How does a small helical protein hold on to a surface where greasy side chains lie among charged ones? It has to cover the hydrocarbon without stranding a charge, and offer the exposed backbone something in exchange for the water it displaces. That is the problem posed by this site on a bacterial phosphoesterase, and our binder is an 87-residue miniprotein. All the structures and outcomes here are predicted by a model, and none is measured.

Here is the target: MRIVVVSDTHLSTVTSDLKQIAGEFFSDADLVIHLGDWESIDVYNYLKKYPLIGVAGNADPPELKKLLPYKRQIKIGGYRLGIIHGHGASFDLVRRLRKEFTNVDAVLFGHTHEPYQSRDGGIWWVNPGSLFMGRSGVERSLVILTLENQIKVELVLL

And here is the starting design: MSKRLKKIRKTIKKFAKKSGIKLNPQQMRWLITLQDIYVDNDDLLESDIDVIISAMEQGKGAPLSEKEKKKFIKFFKKVLKYLKKNK

The two are predicted to dock like this:
């Protein structure tokens, strides 16, 4: 099972860049996960033409915050995934997010615009970075999760 | 394909035939994934229903009428109920 994980698109409209990334990476995915800060309902409406799970970020407009949960836990491919945007300071974010989930195999989060991957206590901690808005000195990125006999995490720099 | 995913595919085909619904390979792939997610999860959110309909429209290449949307949602829920009962 192949899952494409994206976050922090921060787009006011659907762009040709988004359409190109969708054609290259999302068309062959089994599932797309968007970790929040879409900033536009138009981005959500475009991406829902793929099998999609999403959460709301703090920068999202009220209509998206009403439609999407702040966090979600799903079981897929035999694994339990915690899905959350994240809030507050980037300092100590993983420690704070650890309190949000129990009995998970991975936690997927965004917010910082910085890719991150670490395995701690048998749990993957994964931030795909920002699809379009990397922080200073950080490239745009996404993550490909492969769910088979184990979880494989692949960072893709764009 | 796993034994679980093969069972899901077989169930989708059975109920599609009974409901007079034709599915292309892309729609079948997406329905297998969506059923696999929701068999083990109790909640269908409004956004999940929205995604189910949009995936069917994308596979068709055209919008669904309100009547078609109701038919697909009913079909999807019947498959899901069967899969949950026969885990």

At the outset, the binder's second helix lays Trp30 against the target's Tyr50 and Pro51, and Ile37 against its Leu31, Ile53 and Ile76. A loop passes the target's Arg72, and the third helix runs alongside its Lys48 and Lys49.

We begin in that third helix with Gln58Asn, which is predicted to stabilize the complex. Glutamine simply rests against the target's Lys49. Asparagine, one methylene shorter, keeps that contact and adds a hydrogen bond to the lysine's backbone, so the shorter reach probably places the amide better. Elsewhere, the binder's Trp30 and Ser47 gain hydrogen bonds to the target backbone. We carry Asn58 forward.

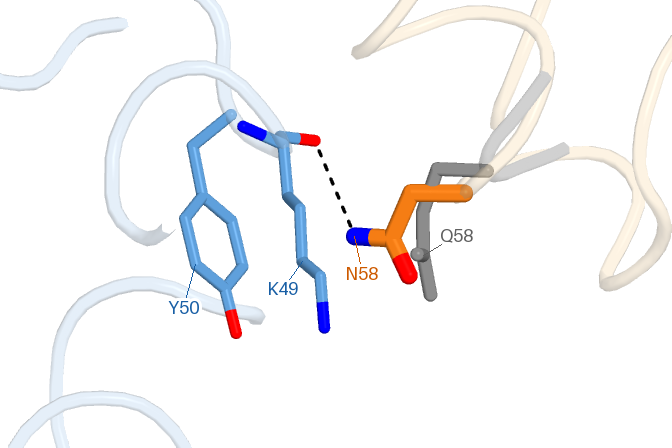
Gln58Asn beside the target's Lys49 and Tyr50, with the old side chain in gray, the new one in orange and target residues in blue. Only one of the repeated predictions is pictured each time, with dashes for its possible hydrogen bonds; only those that persist from model to model count as bonds in the text.

Next comes Asn41Ser, in the binder's loop, and the modelled interaction gets stronger. By this stage the asparagine only grazes the target's Gln73, Ile74 and Lys75, and serine makes no lasting contact at all. The binder's Ser47 even loses its new hydrogen bond, so the contacts do not explain the gain. Perhaps a smaller residue suits the loop's shape. Ser41 joins Asn58 in the best design so far.

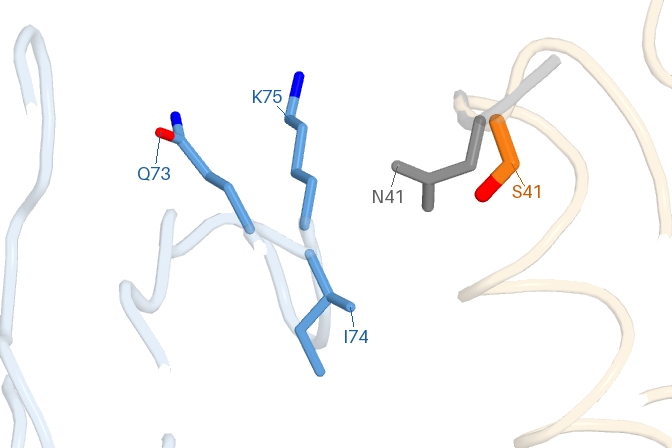
Asn41Ser, with the target's Gln73, Ile74 and Lys75.

Back in the third helix, Asn58Glu scores below the best design so far. An acid beside the target's Lys49 sounds attractive, but glutamate only leans on it, forming no salt bridge and losing the backbone hydrogen bond. Glutamate and glutamine share a length and both miss that bond, which suggests that the short amide fits best. Asn58 stays.

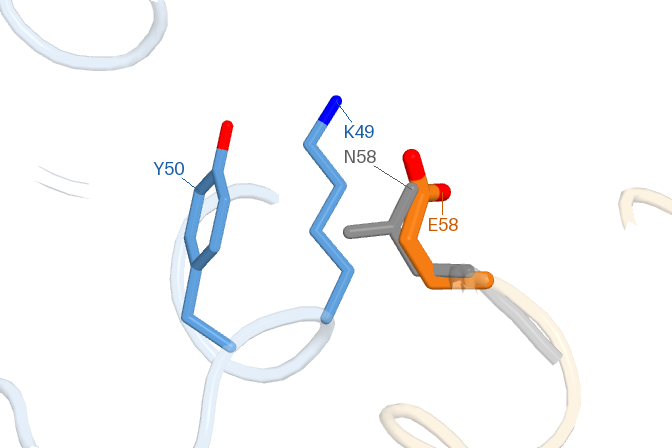
Asn58Glu, with the target's Lys49 and Tyr50.

In the second helix, Arg29Leu is predicted to weaken binding sharply. The binder's arginine hydrogen-bonds to the backbone of the target's Ser27, Asp28 and Ala29, and forms a salt bridge with Asp30. An acidic loop with exposed carbonyls is a natural partner for a guanidinium group. Leucine has neither the charge nor the donors, and finds no stable contact. We keep the arginine.

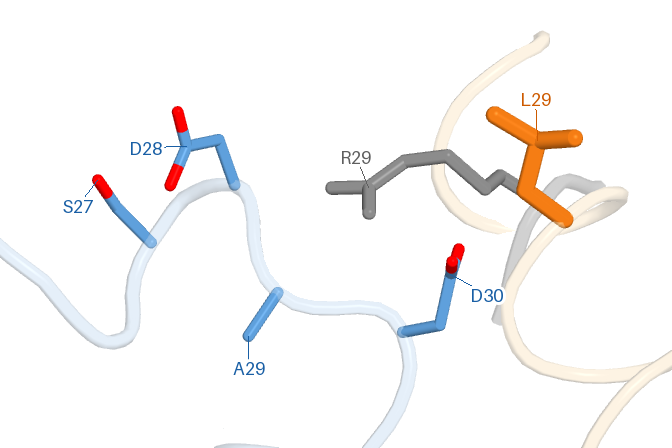
Arg29Leu at the target loop formed by Ser27, Asp28, Ala29 and Asp30.

The candidate with Val51Glu, in the third helix, scores about level with the best design so far. Valine sits against the target's Pro51 and Leu52, whereas glutamate lies along Tyr44 and Lys48 and hydrogen-bonds to the tyrosine. Meanwhile the binder's Asp48 loses its salt bridge to the target's Arg72. Gains and losses seem to cancel, and valine remains.

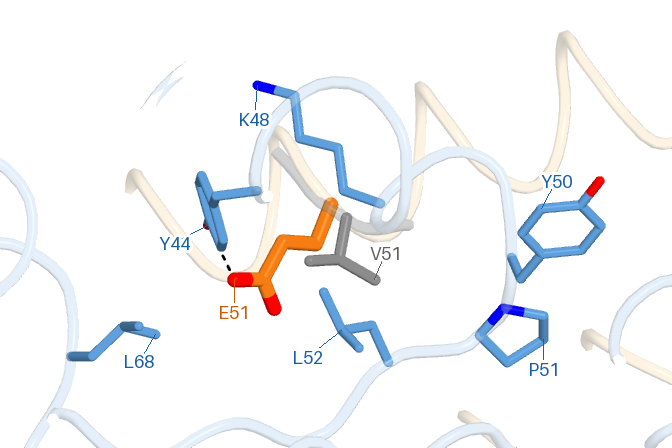
Val51Glu among the target's Tyr44, Lys48, Pro51 and Leu52.

With Arg29Val, the modelled interaction gets much weaker. The arginine's hydrogen bonds and salt bridge to the acidic loop disappear, and valine, short and nonpolar, puts nothing in their place. As with leucine, the binder's Leu5 also comes away from the target's Met1, hinting that the arginine steadies more than its own corner. We set this change aside.

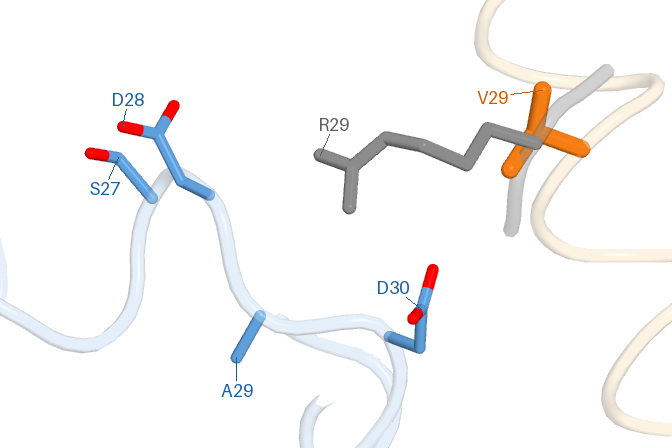
Arg29Val, with the target's Ser27 through Asp30.

Near the start of the third helix, Ser47Ile proves far inferior by the score. Serine nestles against the target's Leu67, so a greasier residue might seem a good match, yet isoleucine settles against nothing. The salt bridge from the binder's Asp48 to the target's Arg72 goes too, as does the backbone hydrogen bond from the binder's Ala55 to the target's Lys48. The branched side chain may unseat the helix. Serine stays.

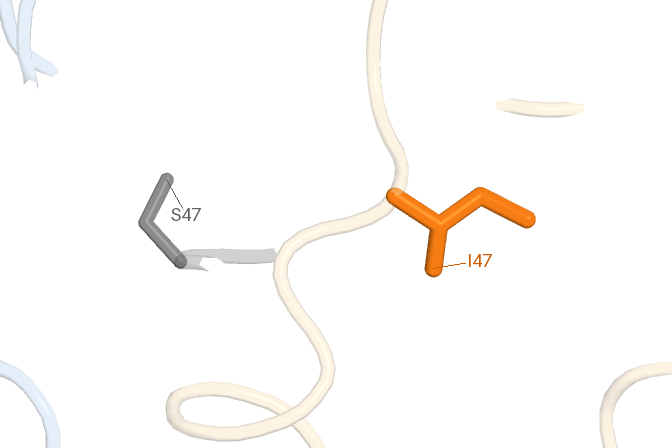
Ser47Ile, with the old binder laid onto the new pose and no target residue near enough to draw.

In the loop, Leu45Val is predicted to destabilize the complex considerably. Leucine lies against the target's Arg72, while valine hardly reaches it, and farther along the binder's Ala55 loses its contacts with the target's Lys48 and Tyr50. A side chain that is shorter and branches right beside the backbone probably serves this loop poorly. We do not take it forward.

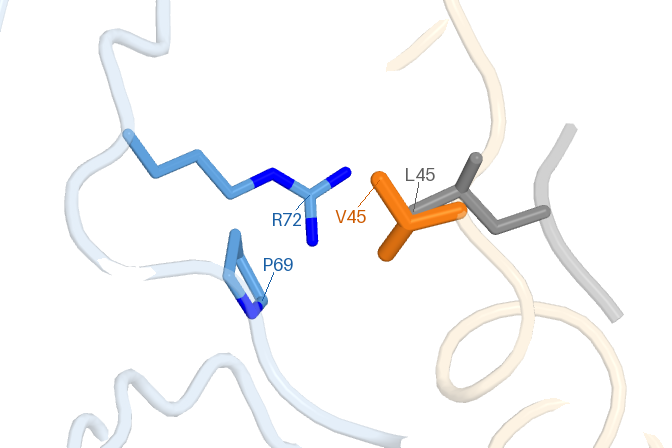
Leu45Val near the target's Pro69 and Arg72.

The next candidate carries Ser54Arg, in the third helix, and it scores below the best design so far. Serine touches the target's Lys48 and hydrogen-bonds to its backbone. Arginine keeps the touch but loses the bond, and brings a positive charge toward the target's lysines. Either effect could account for the drop, and Ser54 is retained.

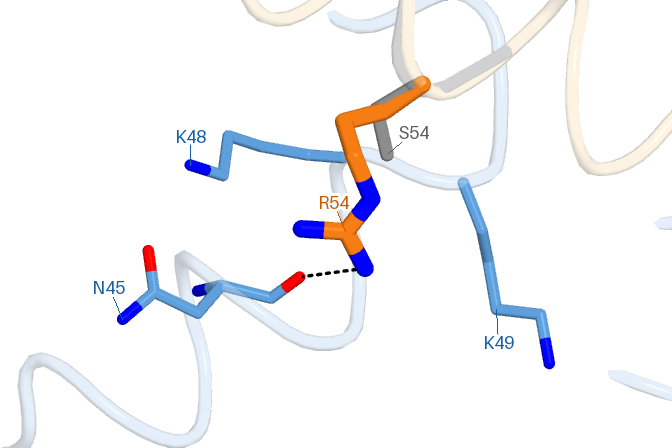
Ser54Arg, with the target's Asn45, Lys48 and Lys49.

For Arg29Tyr, the modelled interaction becomes far weaker. Tyrosine does hydrogen-bond to the target's Asp30, but it replaces neither the salt bridge nor the bonds to the loop's backbone. Next door, the binder's Trp30 loses its hydrogen bond and its contact with the target's Tyr50. Taken with leucine and valine, this suggests that the site wants arginine's combination of reach, charge and donors. Arg29 stays.

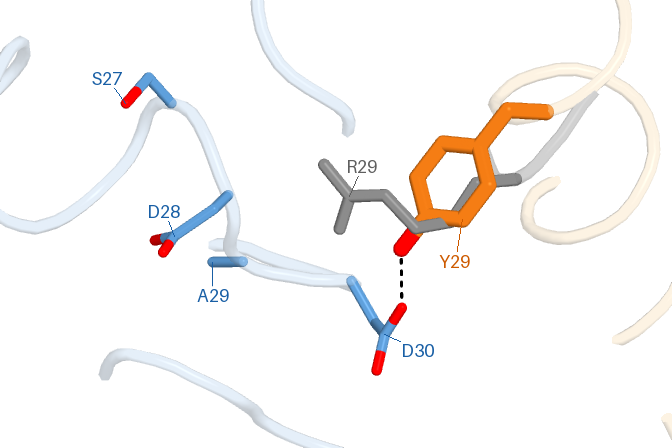
Arg29Tyr facing the target's Ser27, Asp28, Ala29 and Asp30.

Returning to the binder's loop, Leu45Arg is predicted to strengthen binding. Where leucine lies against the target's Arg72, the new arginine rests on Pro69. The binder's Asp43 now engages the target's Arg72 through a salt bridge and a backbone hydrogen bond. Farther off, the binder's Arg29 gains a salt bridge to the target's Asp28 while losing its bond to Ala29. The benefit may be indirect, with a long, flexible side chain moving aside to admit an acid. This candidate becomes the best design so far.

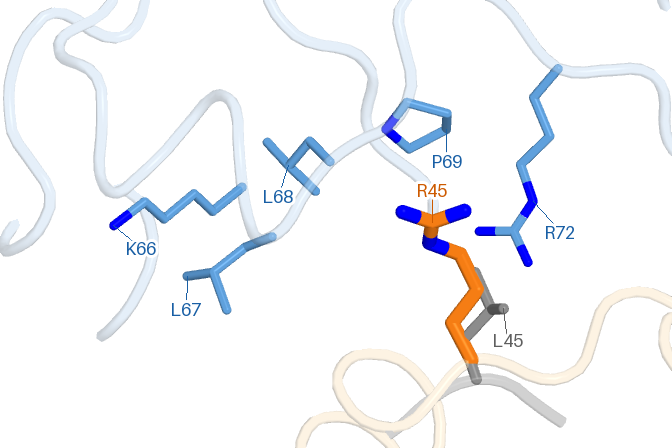
Leu45Arg, with the target's Lys66 through Pro69 and Arg72.

Now Trp30Phe, in the second helix, is predicted to destabilize the complex markedly. Tryptophan spans the target's Tyr50 and Pro51 and hydrogen-bonds to the backbone of Ala29. Phenylalanine, smaller and lacking the indole NH, keeps only Pro51, and the binder's Arg29 also lets go of the target's Asp28. An aromatic ring alone seems insufficient, so we keep tryptophan.

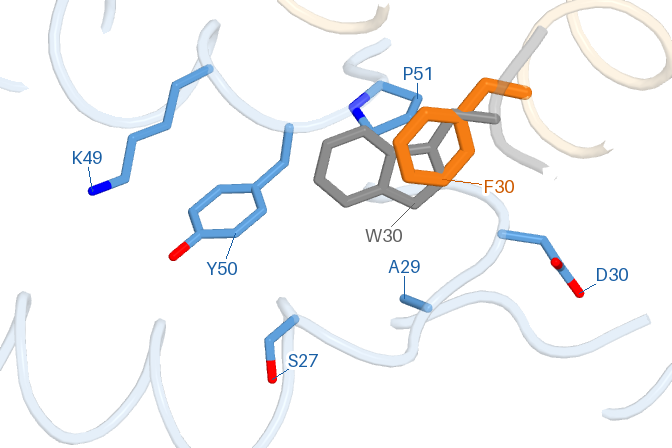
Trp30Phe, with the target's Ala29, Tyr50 and Pro51.

Arg45Tyr scores far below the best design so far. Tyrosine touches the target's Arg72 as well as Pro69, but the binder's Asp43 loses both its salt bridge and its hydrogen bond to that arginine. The rigid ring may occupy space that the acid needs. With valine in mind too, this position appears to favor length combined with flexibility. Arg45 remains.

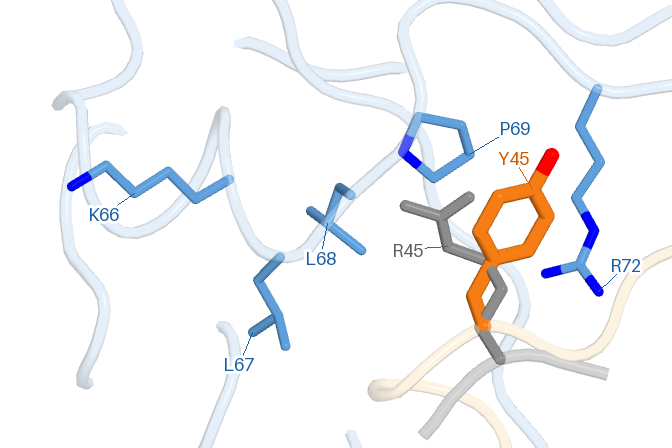
Arg45Tyr, with the target's Leu67, Pro69 and Arg72.

Over in the first helix, Phe15Tyr leaves the modelled interaction essentially unchanged. Neither ring makes a persistent contact with the target, so the added hydroxyl has no partner there. The salt bridge from the binder's Arg29 to the target's Asp28 drops out, at no evident cost. Phenylalanine stays.

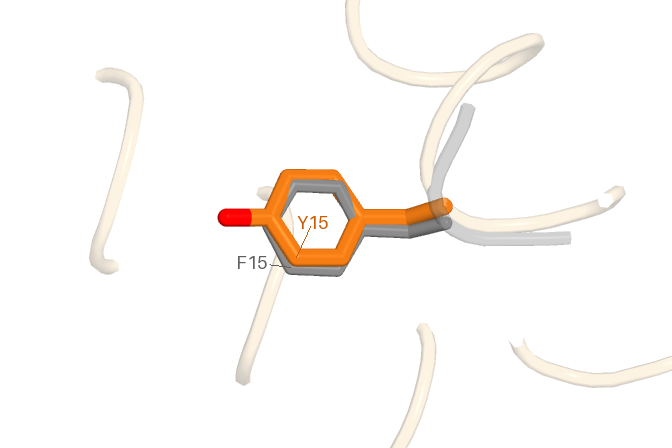
Phe15Tyr, with no target residue close enough to be drawn.

In the third helix, Ala55Gln is predicted to weaken binding substantially. Alanine tucks against the target's Tyr50 and makes a backbone-to-backbone hydrogen bond with Lys48. Glutamine looks richer locally, bonding to the backbone of Lys48, Lys49 and Tyr50 and touching Pro51 as well. Yet the binder's Asp43 separates from the target's Arg72, and its Arg29 loses the salt bridge to Asp28. The extra bulk plausibly shifts the binder at the expense of distant contacts. We keep alanine.

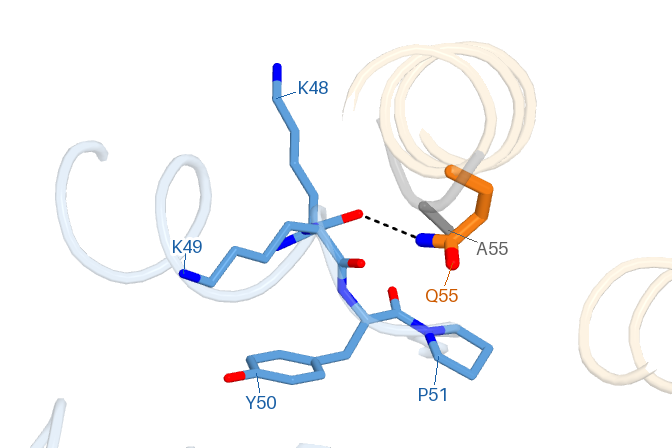
Ala55Gln, with the target's Lys48, Lys49, Tyr50 and Pro51.

The best design overall is therefore Gln58Asn + Asn41Ser + Leu45Arg. It scores far above the starting design, and its interface is predicted with confidence.

Its sequence is: MSKRLKKIRKTIKKFAKKSGIKLNPQQMRWLITLQDIYVDSDDLRESDIDVIISAMENGKGAPLSEKEKKKFIKFFKKVLKYLKKNK

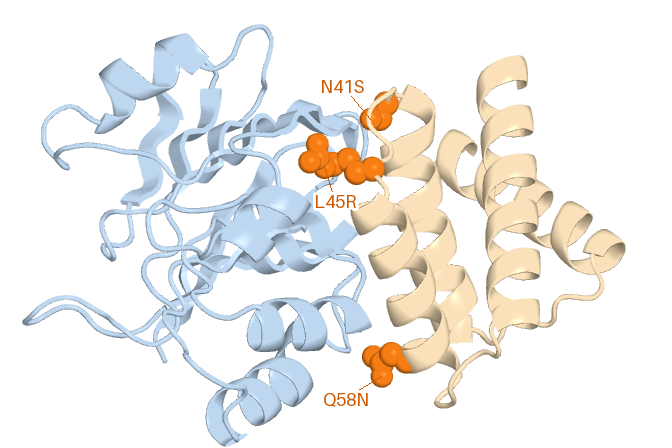
The whole final complex, with the target in pale blue, the binder in pale orange and the side chains that differ from the start as orange spheres.

So what does this target want? The predictions favor arginine at binder position 29, facing the target's acidic loop, and tryptophan at 30, covering its Tyr50 and Pro51 while bonding to the backbone. The binder's Ile37 covers the hydrophobic strand residues, although no candidate tests it. In the binder's loop, they favor serine at 41 and a long, flexible arginine at 45, with Asp43 and nearby Asp48 free to pair with the target's Arg72. Along the third helix, they favor small residues: serine at 47 and 54, alanine at 55 and asparagine at 58, close enough to bond to the target's backbone. Binder positions 15 and 51 tolerate the alternatives tried.

The predictions argue against uncharged replacements at binder position 29, a smaller ring at 30, valine or tyrosine at 45, and added bulk at 47, 54, 55 or 58. Above all, they favor judging a side chain by the whole interface, since one that gains contacts of its own can cost more elsewhere.